# Mutating a minibinder against an HTH hxlR-type protein

The target is an HTH hxlR-type domain-containing protein.

Target sequence: MAIENVKCPITSFLMLVGGKWKPIILYYLALGPKRFGEIDVRINGLSRKVLTEQLKELERDGFVTRKAYRESPPRVEYELTAEGSSLSNVFDSMEAWVNQYKEKMS

Starting binder: SNMTLEEAAQRLHRLAETLLEVVREARRQGRGDEPVLKAGMRAISNFAKDILKALFGPNSPEYQKTKPILDEVLRLTA

Structure prediction before any mutation:
């Protein structure tokens, strides 16, 4: 159907992922791996308890992986899995979708 | 690929500018009521606002610079 060909990919992403915080966390992790404290301090309005729960769910669902590095003190980072990265390509697709629409109107 | 927060804010600002341009042109052509256009533009605008507000804060220059543009997109697609 023509509607499916012009459907904005961010709408599909938000329906699939759901919730307020998971899309924001995924967006931030798409910028590169982050420590828990970096995510906690950066995302305004997100409590440590909720962040912990959201990251566990994202890890369970295969979008995020937790990596522990043997350092002194130990360093733990979160990063997107291959599946999470593939899903997060939607962020680049927003720009592409808008530009394709713009070209069709010009 | 890795991008700085500053670069992310700049990309979202440029996206907001493009959104507004497209919505205004669509309305000029009498196409402002196309459901996919409205749904897509609104979804992107709300997501961009959420990202900027969450990652930079409601009082940040990054959010305050881009918010009015996104709000206008939302007004025009209401």
């Amino acid at each position: 159907m023509a509607i499916e060909n012009v459907k904005c990919p961010i709408t599909s992403f938000l329906m699939l992922v759901g919730g307020k915080w998971k899309p924001i966390i995924l967006y931030y992790l798409a910028l590169g791996p982050k420590r828990f404290g970096e995510i906690d301090v950066r995302i305004n309005g997100l409590s440590r308890k909720v962040l912990t729960e959201q990251l566990k769910e994202l890890e369970r669902d295969g979008f995020v992986t937790r990596k522990a590095y043997r350092e002194s003190p130990p360093r733990v980072e979160y990063e997107l899995t291959a599946e999470g990265s593939s899903l997060s390509n939607v962020f680049d697709s927003m720009e592409a979708w808008v530009n394709q629409y713009k070209e069709k109107m010009s | 690929s890795n991008m700085t927060l500053e670069e992310a804010a700049q990309r979202l600002h440029r996206l907001a500018e493009t959104l507004l341009e497209v919505v205004r042109e669509a309305r000029r052509q009498g196409r402002g009521d196309e459901p996919v256009l409205k749904a897509g533009m609104r979804a992107i605008s709300n997501f961009a606002k959420d990202i900027l507000k969450a990652l930079f804060g409601p009082n940040s220059p990054e959010y305050q610079k881009t918010k009015p543009i996104l709000d206008e997109v939302l007004r025009l697609t209401a």

All structures and effects on binding here are computed predictions, not measurements.

## The surface around target Y27 and Y28

Round 1 changes the binder's S to Y at position 1, L to I at 5 and F to V at 47. The predicted verdict is a large loss against the parent, the best design so far. Binder F47 reaches target I10, L14, P23, Y27, F91 and M94, whereas valine reaches only L14. Binder I5 keeps leucine's partners and Y1 makes no lasting contact, so I suspect the missing ring, though it isn't isolated here.

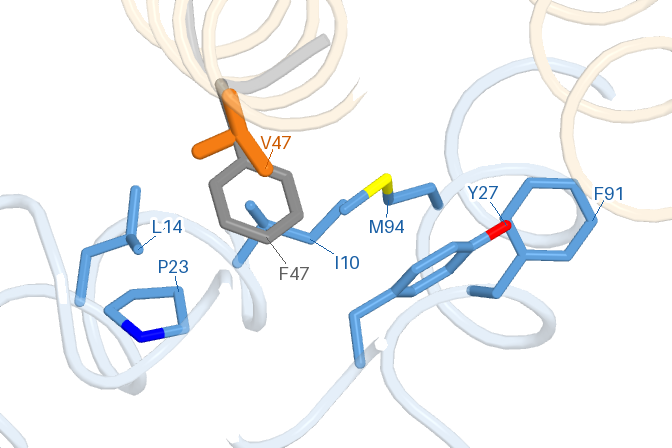
F to V at position 47, with the old side chain gray, the new one orange, and target residues including L14, Y27 and F91 blue. Each close-up shows one of several predicted models, with close polar atoms joined by dashes; the discussion ignores those that don't recur across predictions.

In round 2, F to M at position 47 gives weaker predicted binding than the parent. Methionine keeps target L14 and F91 and finds F13, but gives up I10, P23, Y27 and M94. Like valine, it seems unable to span this broad hydrophobic pocket.

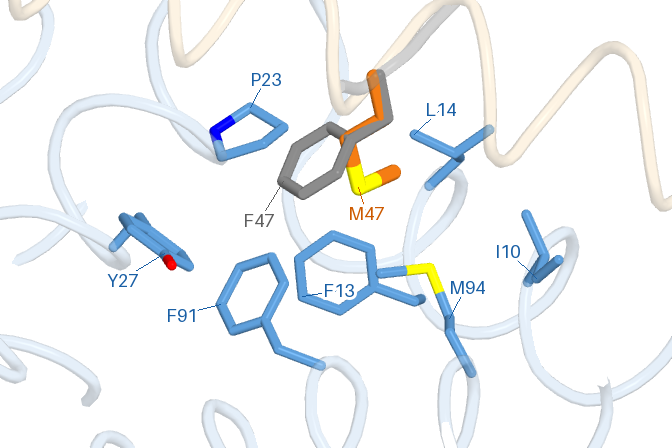
F to M at position 47, near target F13, L14, Y27 and F91.

When round 3 changes L to M at position 5, predicted affinity falls. Leucine rests against target Y28, L31 and R42, while methionine misses L31, suggesting that shape matters as well as hydrophobicity.

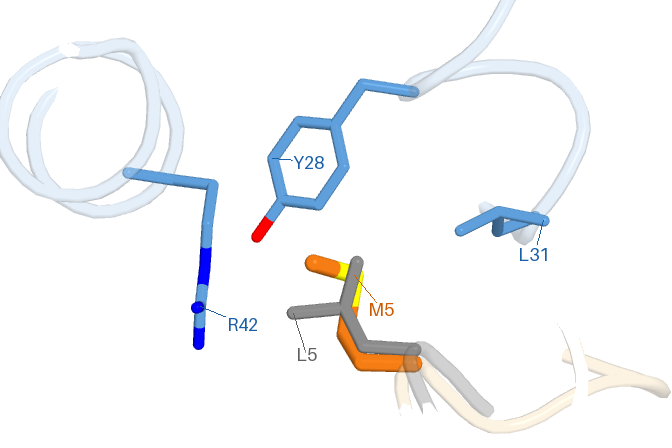
L to M at position 5, beside target Y28, L31 and R42.

## Along the binder's first helix

Round 4 tries L to M at position 19, and the computed verdict is a gain. Both side chains touch target V98, but binder V22 now meets target Y101, and binder R31 meets target M105. Flexible methionine may let this end of the helix settle closer. The mutation joins the parent.

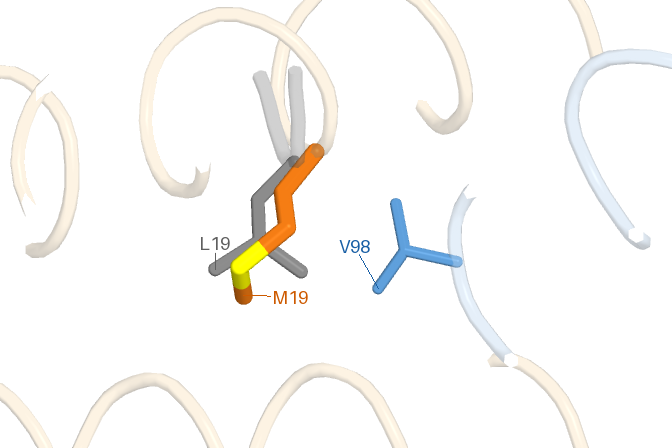
L to M at position 19, beside target V98.

With L to T at position 5, in round 5, modelled binding is far weaker. Threonine keeps target Y28 and hydrogen-bonds to R42, but loses L31, as methionine did. Binder F47 also loses target F91. The new hydrogen bond apparently cannot replace leucine's fit.

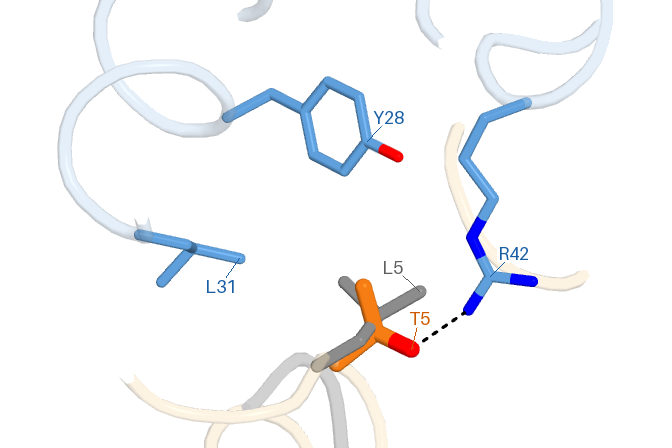
L to T at position 5, beside target Y28, L31 and R42.

## Both helices and the connecting loop

Round 6 combines E to R at position 34, D to G at 50 and L to R at 55, and predicted affinity drops sharply. The binder can no longer be placed reliably. In the parent, binder E34 pairs with target K104 and binder L55 lies against target R42, so both new arginines could face like charges. Glycine may also loosen the second helix.

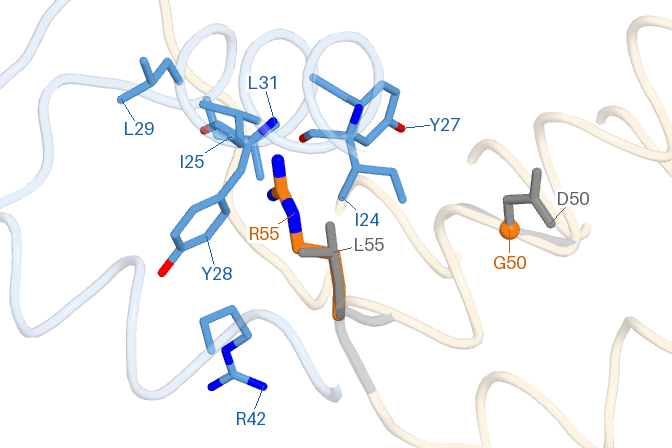
L to R at position 55 and D to G at 50, laid onto the parent's pose near target I24, Y28 and R42.

For round 7, L to F at position 12, the prediction is a gain. Leucine only grazes target Y27 and M94, whereas the larger ring sits against both, plausibly filling spare room. Binder L55 loses target Y27, but F12 is carried forward.

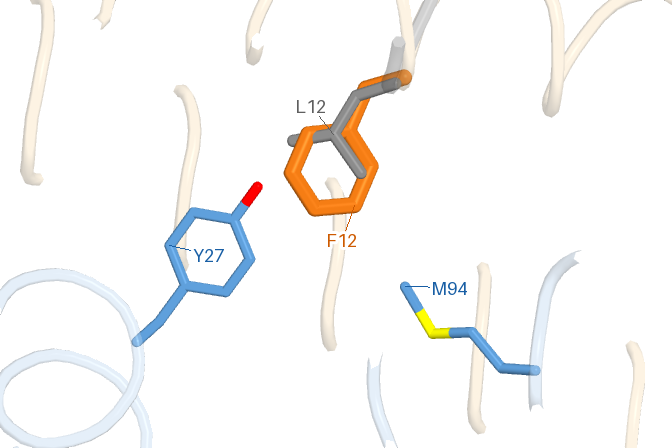
L to F at position 12, beside target Y27 and M94.

Round 8 brings L to W at position 5, R to E at 31 and A to M at 43, and binding is predicted to be much weaker. Tryptophan keeps leucine's partners and methionine reaches target T11, but glutamate abandons arginine's contacts with target K104 and M105. Binder M3, A8 and F12 each lose a partner, perhaps because tryptophan displaces their helix. No single mutation can be blamed.

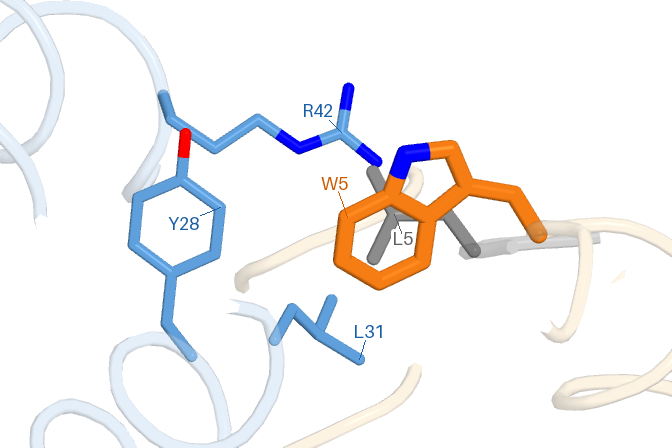
L to W at position 5, beside target Y28, L31 and R42.

When round 9 introduces E to V at position 34, V to E at 36 and K to R at 65, computed affinity rises. Position 34 trades polar bonds with target Y101 and K104 for contact with E4. Binder E36 lies along target N5, V6 and K7, which valine merely brushed, while binder R65 has no stable partner. Closer packing on the target's N-terminal stretch may explain the gain, and all three mutations pass into the parent.

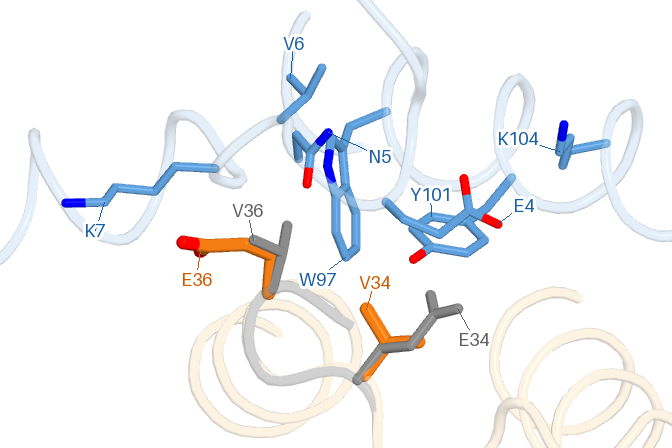
V to E at position 36 and E to V at 34, near target E4 through K7, Y101 and K104.

## The face of the second helix

Round 10 tests I to M at position 44, with a predicted loss. Methionine adds target I10 and V98 to isoleucine's C8, M94 and W97, but binder F12, T18 and V22 each lose a contact. The longer side chain may gain its reach at the first helix's expense.

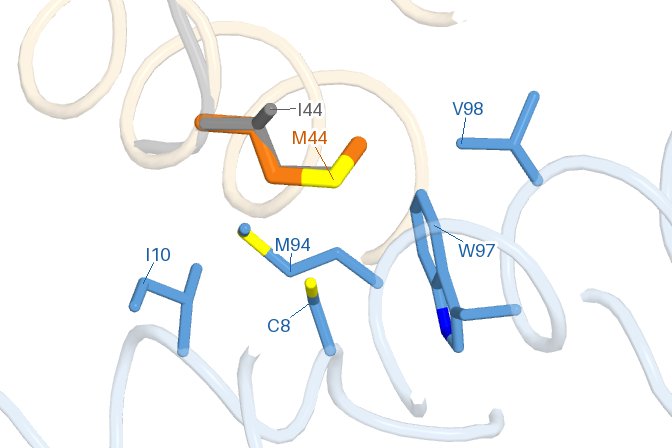
I to M at position 44, among target C8, I10, M94, W97 and V98.

In round 11, I to V at position 44 leaves predicted binding about level, and the parent stays. Valine retains only target M94, so the contacts don't explain this tolerance.

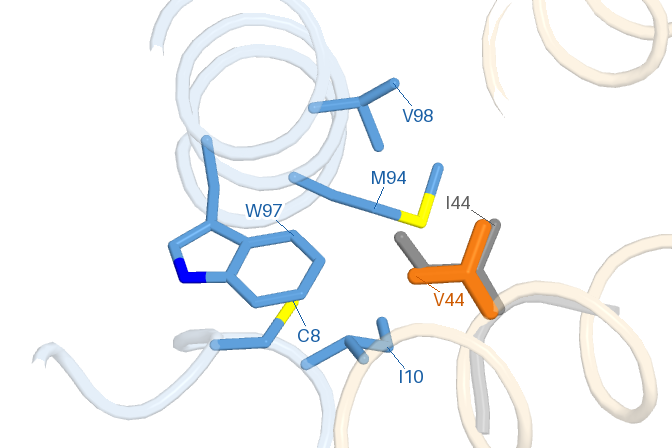
I to V at position 44, among target C8, M94 and W97.

Change A to W at position 43, as round 12 does, and expected affinity falls. Alanine skims target I10, T11 and L14, while tryptophan presses on the latter two. The added contact doesn't account for the loss, though the ring may be too bulky.

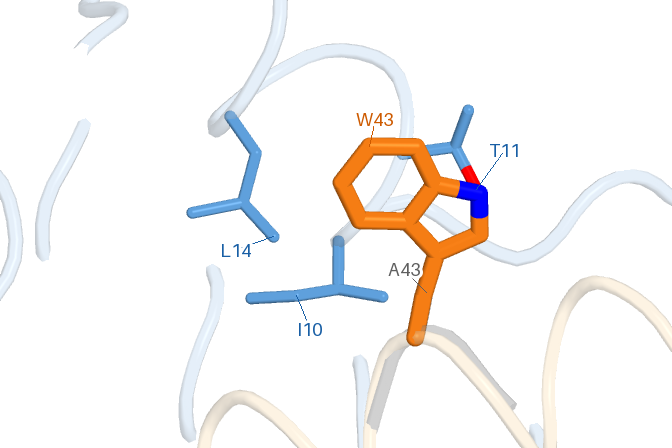
A to W at position 43, beside target I10, T11 and L14.

Round 13, I to V at position 51, is predicted to be roughly neutral and is not kept. Valine holds target Y27 and releases I24, which binder A54 still covers, perhaps making the trim affordable.

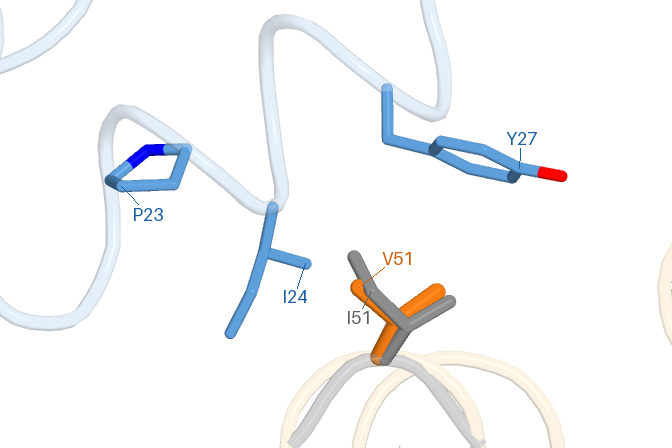
I to V at position 51, near target P23, I24 and Y27.

Round 14 carries N to T at position 2, I to W at 51 and A to S at 54, and modelled binding is weaker. Threonine and tryptophan both gain target L31, tryptophan also hydrogen-bonds to the target's I24 backbone, and serine preserves alanine's contacts. However, binder F47 loses target L14 and M94, so added bulk may be disturbing the neighbouring pocket.

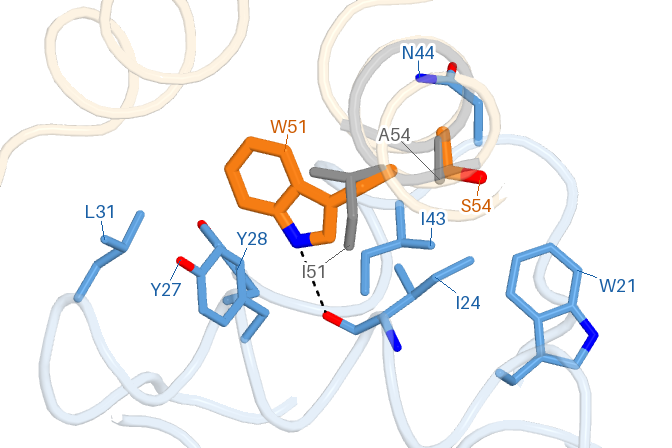
A to S at position 54 and I to W at 51, near target I24, Y27, L31 and N44.

## From target Y27 to the C-terminal helix

When round 15 changes A to M at position 8, predicted affinity declines. Either residue touches target Y27, but binder F47 loses target L14 and F91. A small side chain here probably helps that ring stay seated.

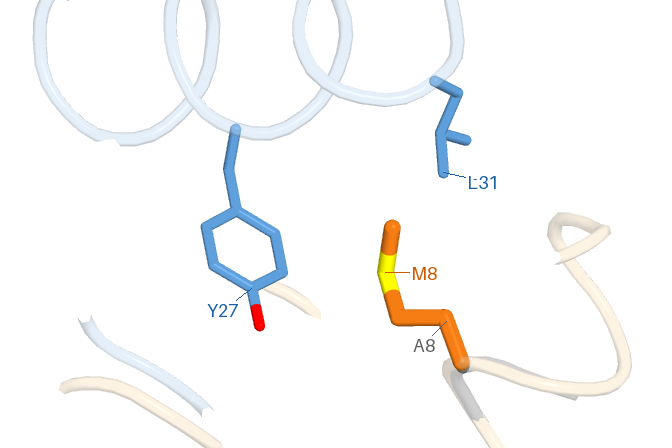
A to M at position 8, beside target Y27 and L31.

Round 16 makes L to N at position 15, L to K at 37 and I to F at 44. The computed verdict is a large loss. Asparagine keeps target E95 but loses V98, lysine still meets target Y101, and phenylalanine retains only target M94. Valine at 44 shed the same contacts harmlessly, so I suspect the ring's bulk or the new polar side chains.

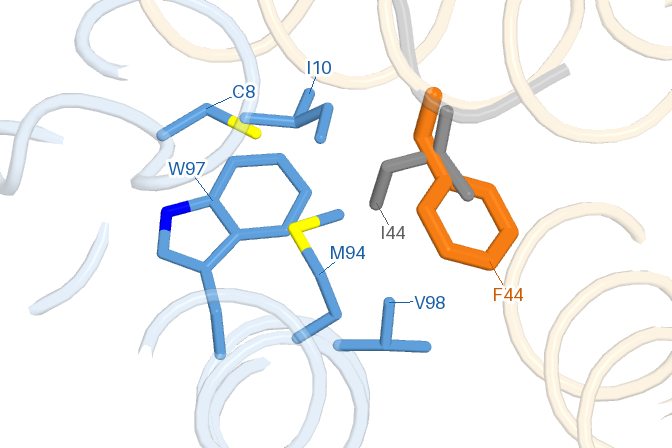
I to F at position 44, among target C8, M94 and W97.

With L to I at position 15, Q to M at 29 and R to Y at 31, round 17 has lower predicted binding strength. Isoleucine loses target V98, and methionine cannot make glutamine's hydrogen bond to the target's M105 backbone. Tyrosine reaches target M1 and I3 but forfeits the salt bridge to E4. Any of these could contribute.

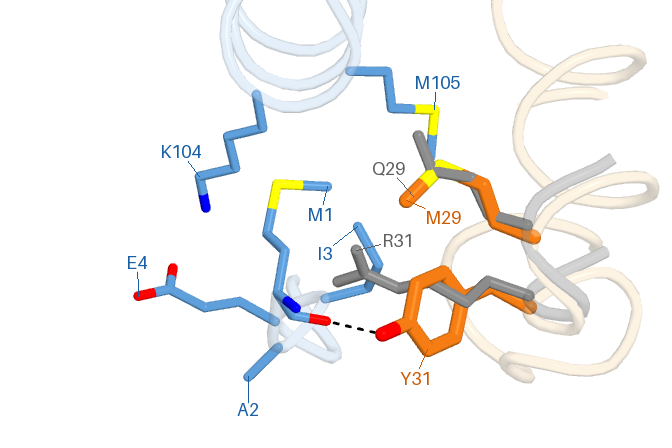
R to Y at position 31 and Q to M at 29, near target M1, I3, E4 and M105.

## Toward either end of the second helix

Put in L to D at position 55, as in round 18, and predicted affinity falls steeply, with no dependable placement of the binder. Leucine nestles against target Y28 and R42, with a backbone hydrogen bond to the latter. Arginine fared similarly in round 6, albeit with other mutations, so this site seems to prefer hydrocarbon to either charge.

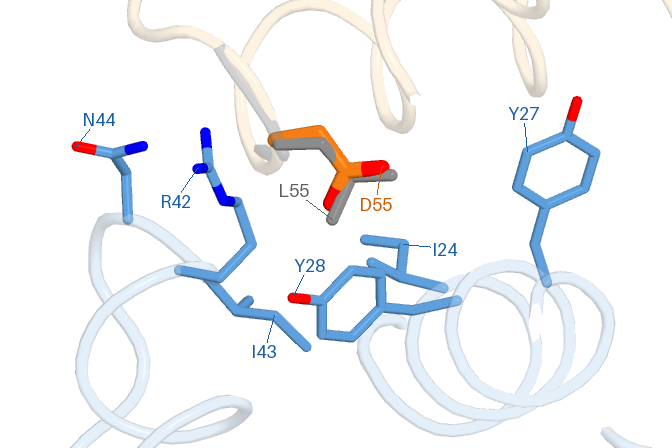
L to D at position 55, laid onto the parent's pose near target Y28, R42 and N44.

Round 19 tries V to H at position 34, M to W at 41 and F to Q at 56, for a predicted loss. Position 34 shifts from target E4 to V6, tryptophan adds target Y101 to W97 and V98, and position 56 stays marginal. Binder R31 loses its salt bridge and binder F12 loses target M94, which may outweigh the additions.

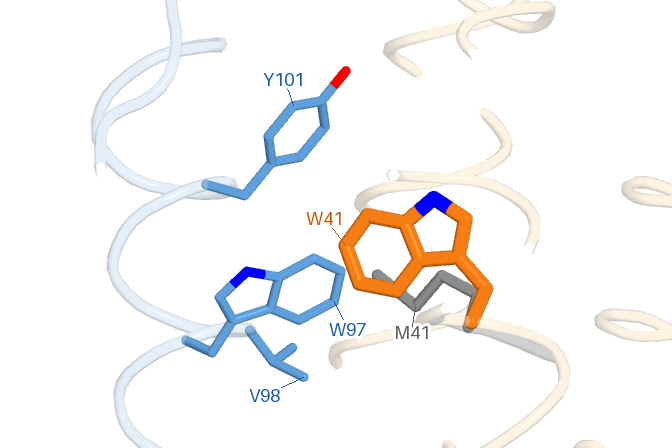
M to W at position 41, beside target W97, V98 and Y101.

## The whole interface

The best design comes from round 9 and is predicted to bind far better than the start. It carries L to F at position 12, L to M at 19, E to V at 34, V to E at 36 and K to R at 65.

Final binder: SNMTLEEAAQRFHRLAETMLEVVREARRQGRGDVPELKAGMRAISNFAKDILKALFGPNSPEYQRTKPILDEVLRLTA

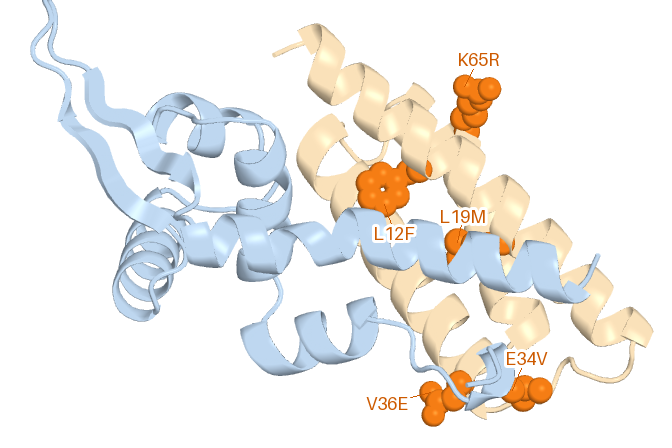
The final complex, with the target pale blue, the binder pale orange and side chains that differ from the start as orange spheres.

The predictions favor a closely fitted hydrophobic face: phenylalanine at binder positions 12 and 47 against target Y27 and M94, leucine at 5 and 55 against target Y28 and R42, and methionine at 19 against target V98. They prefer alanine at 8 and 43, and accept isoleucine or valine at 44 and 51.

Binder V34 and E36, along the target's N-terminal stretch, are favored as part of a group with R65. The binder also makes salt bridges from R11 to target D92 and E95, from E21 to target K102 and from R31 to target E4, though none is tested alone.

The predictions argue against replacing the ring at 47 with a smaller side chain, putting charge at 55, or adding bulk at 8, 43, 44 and probably 51. Extra contacts at one position are a poor guide unless its neighbours stay seated too.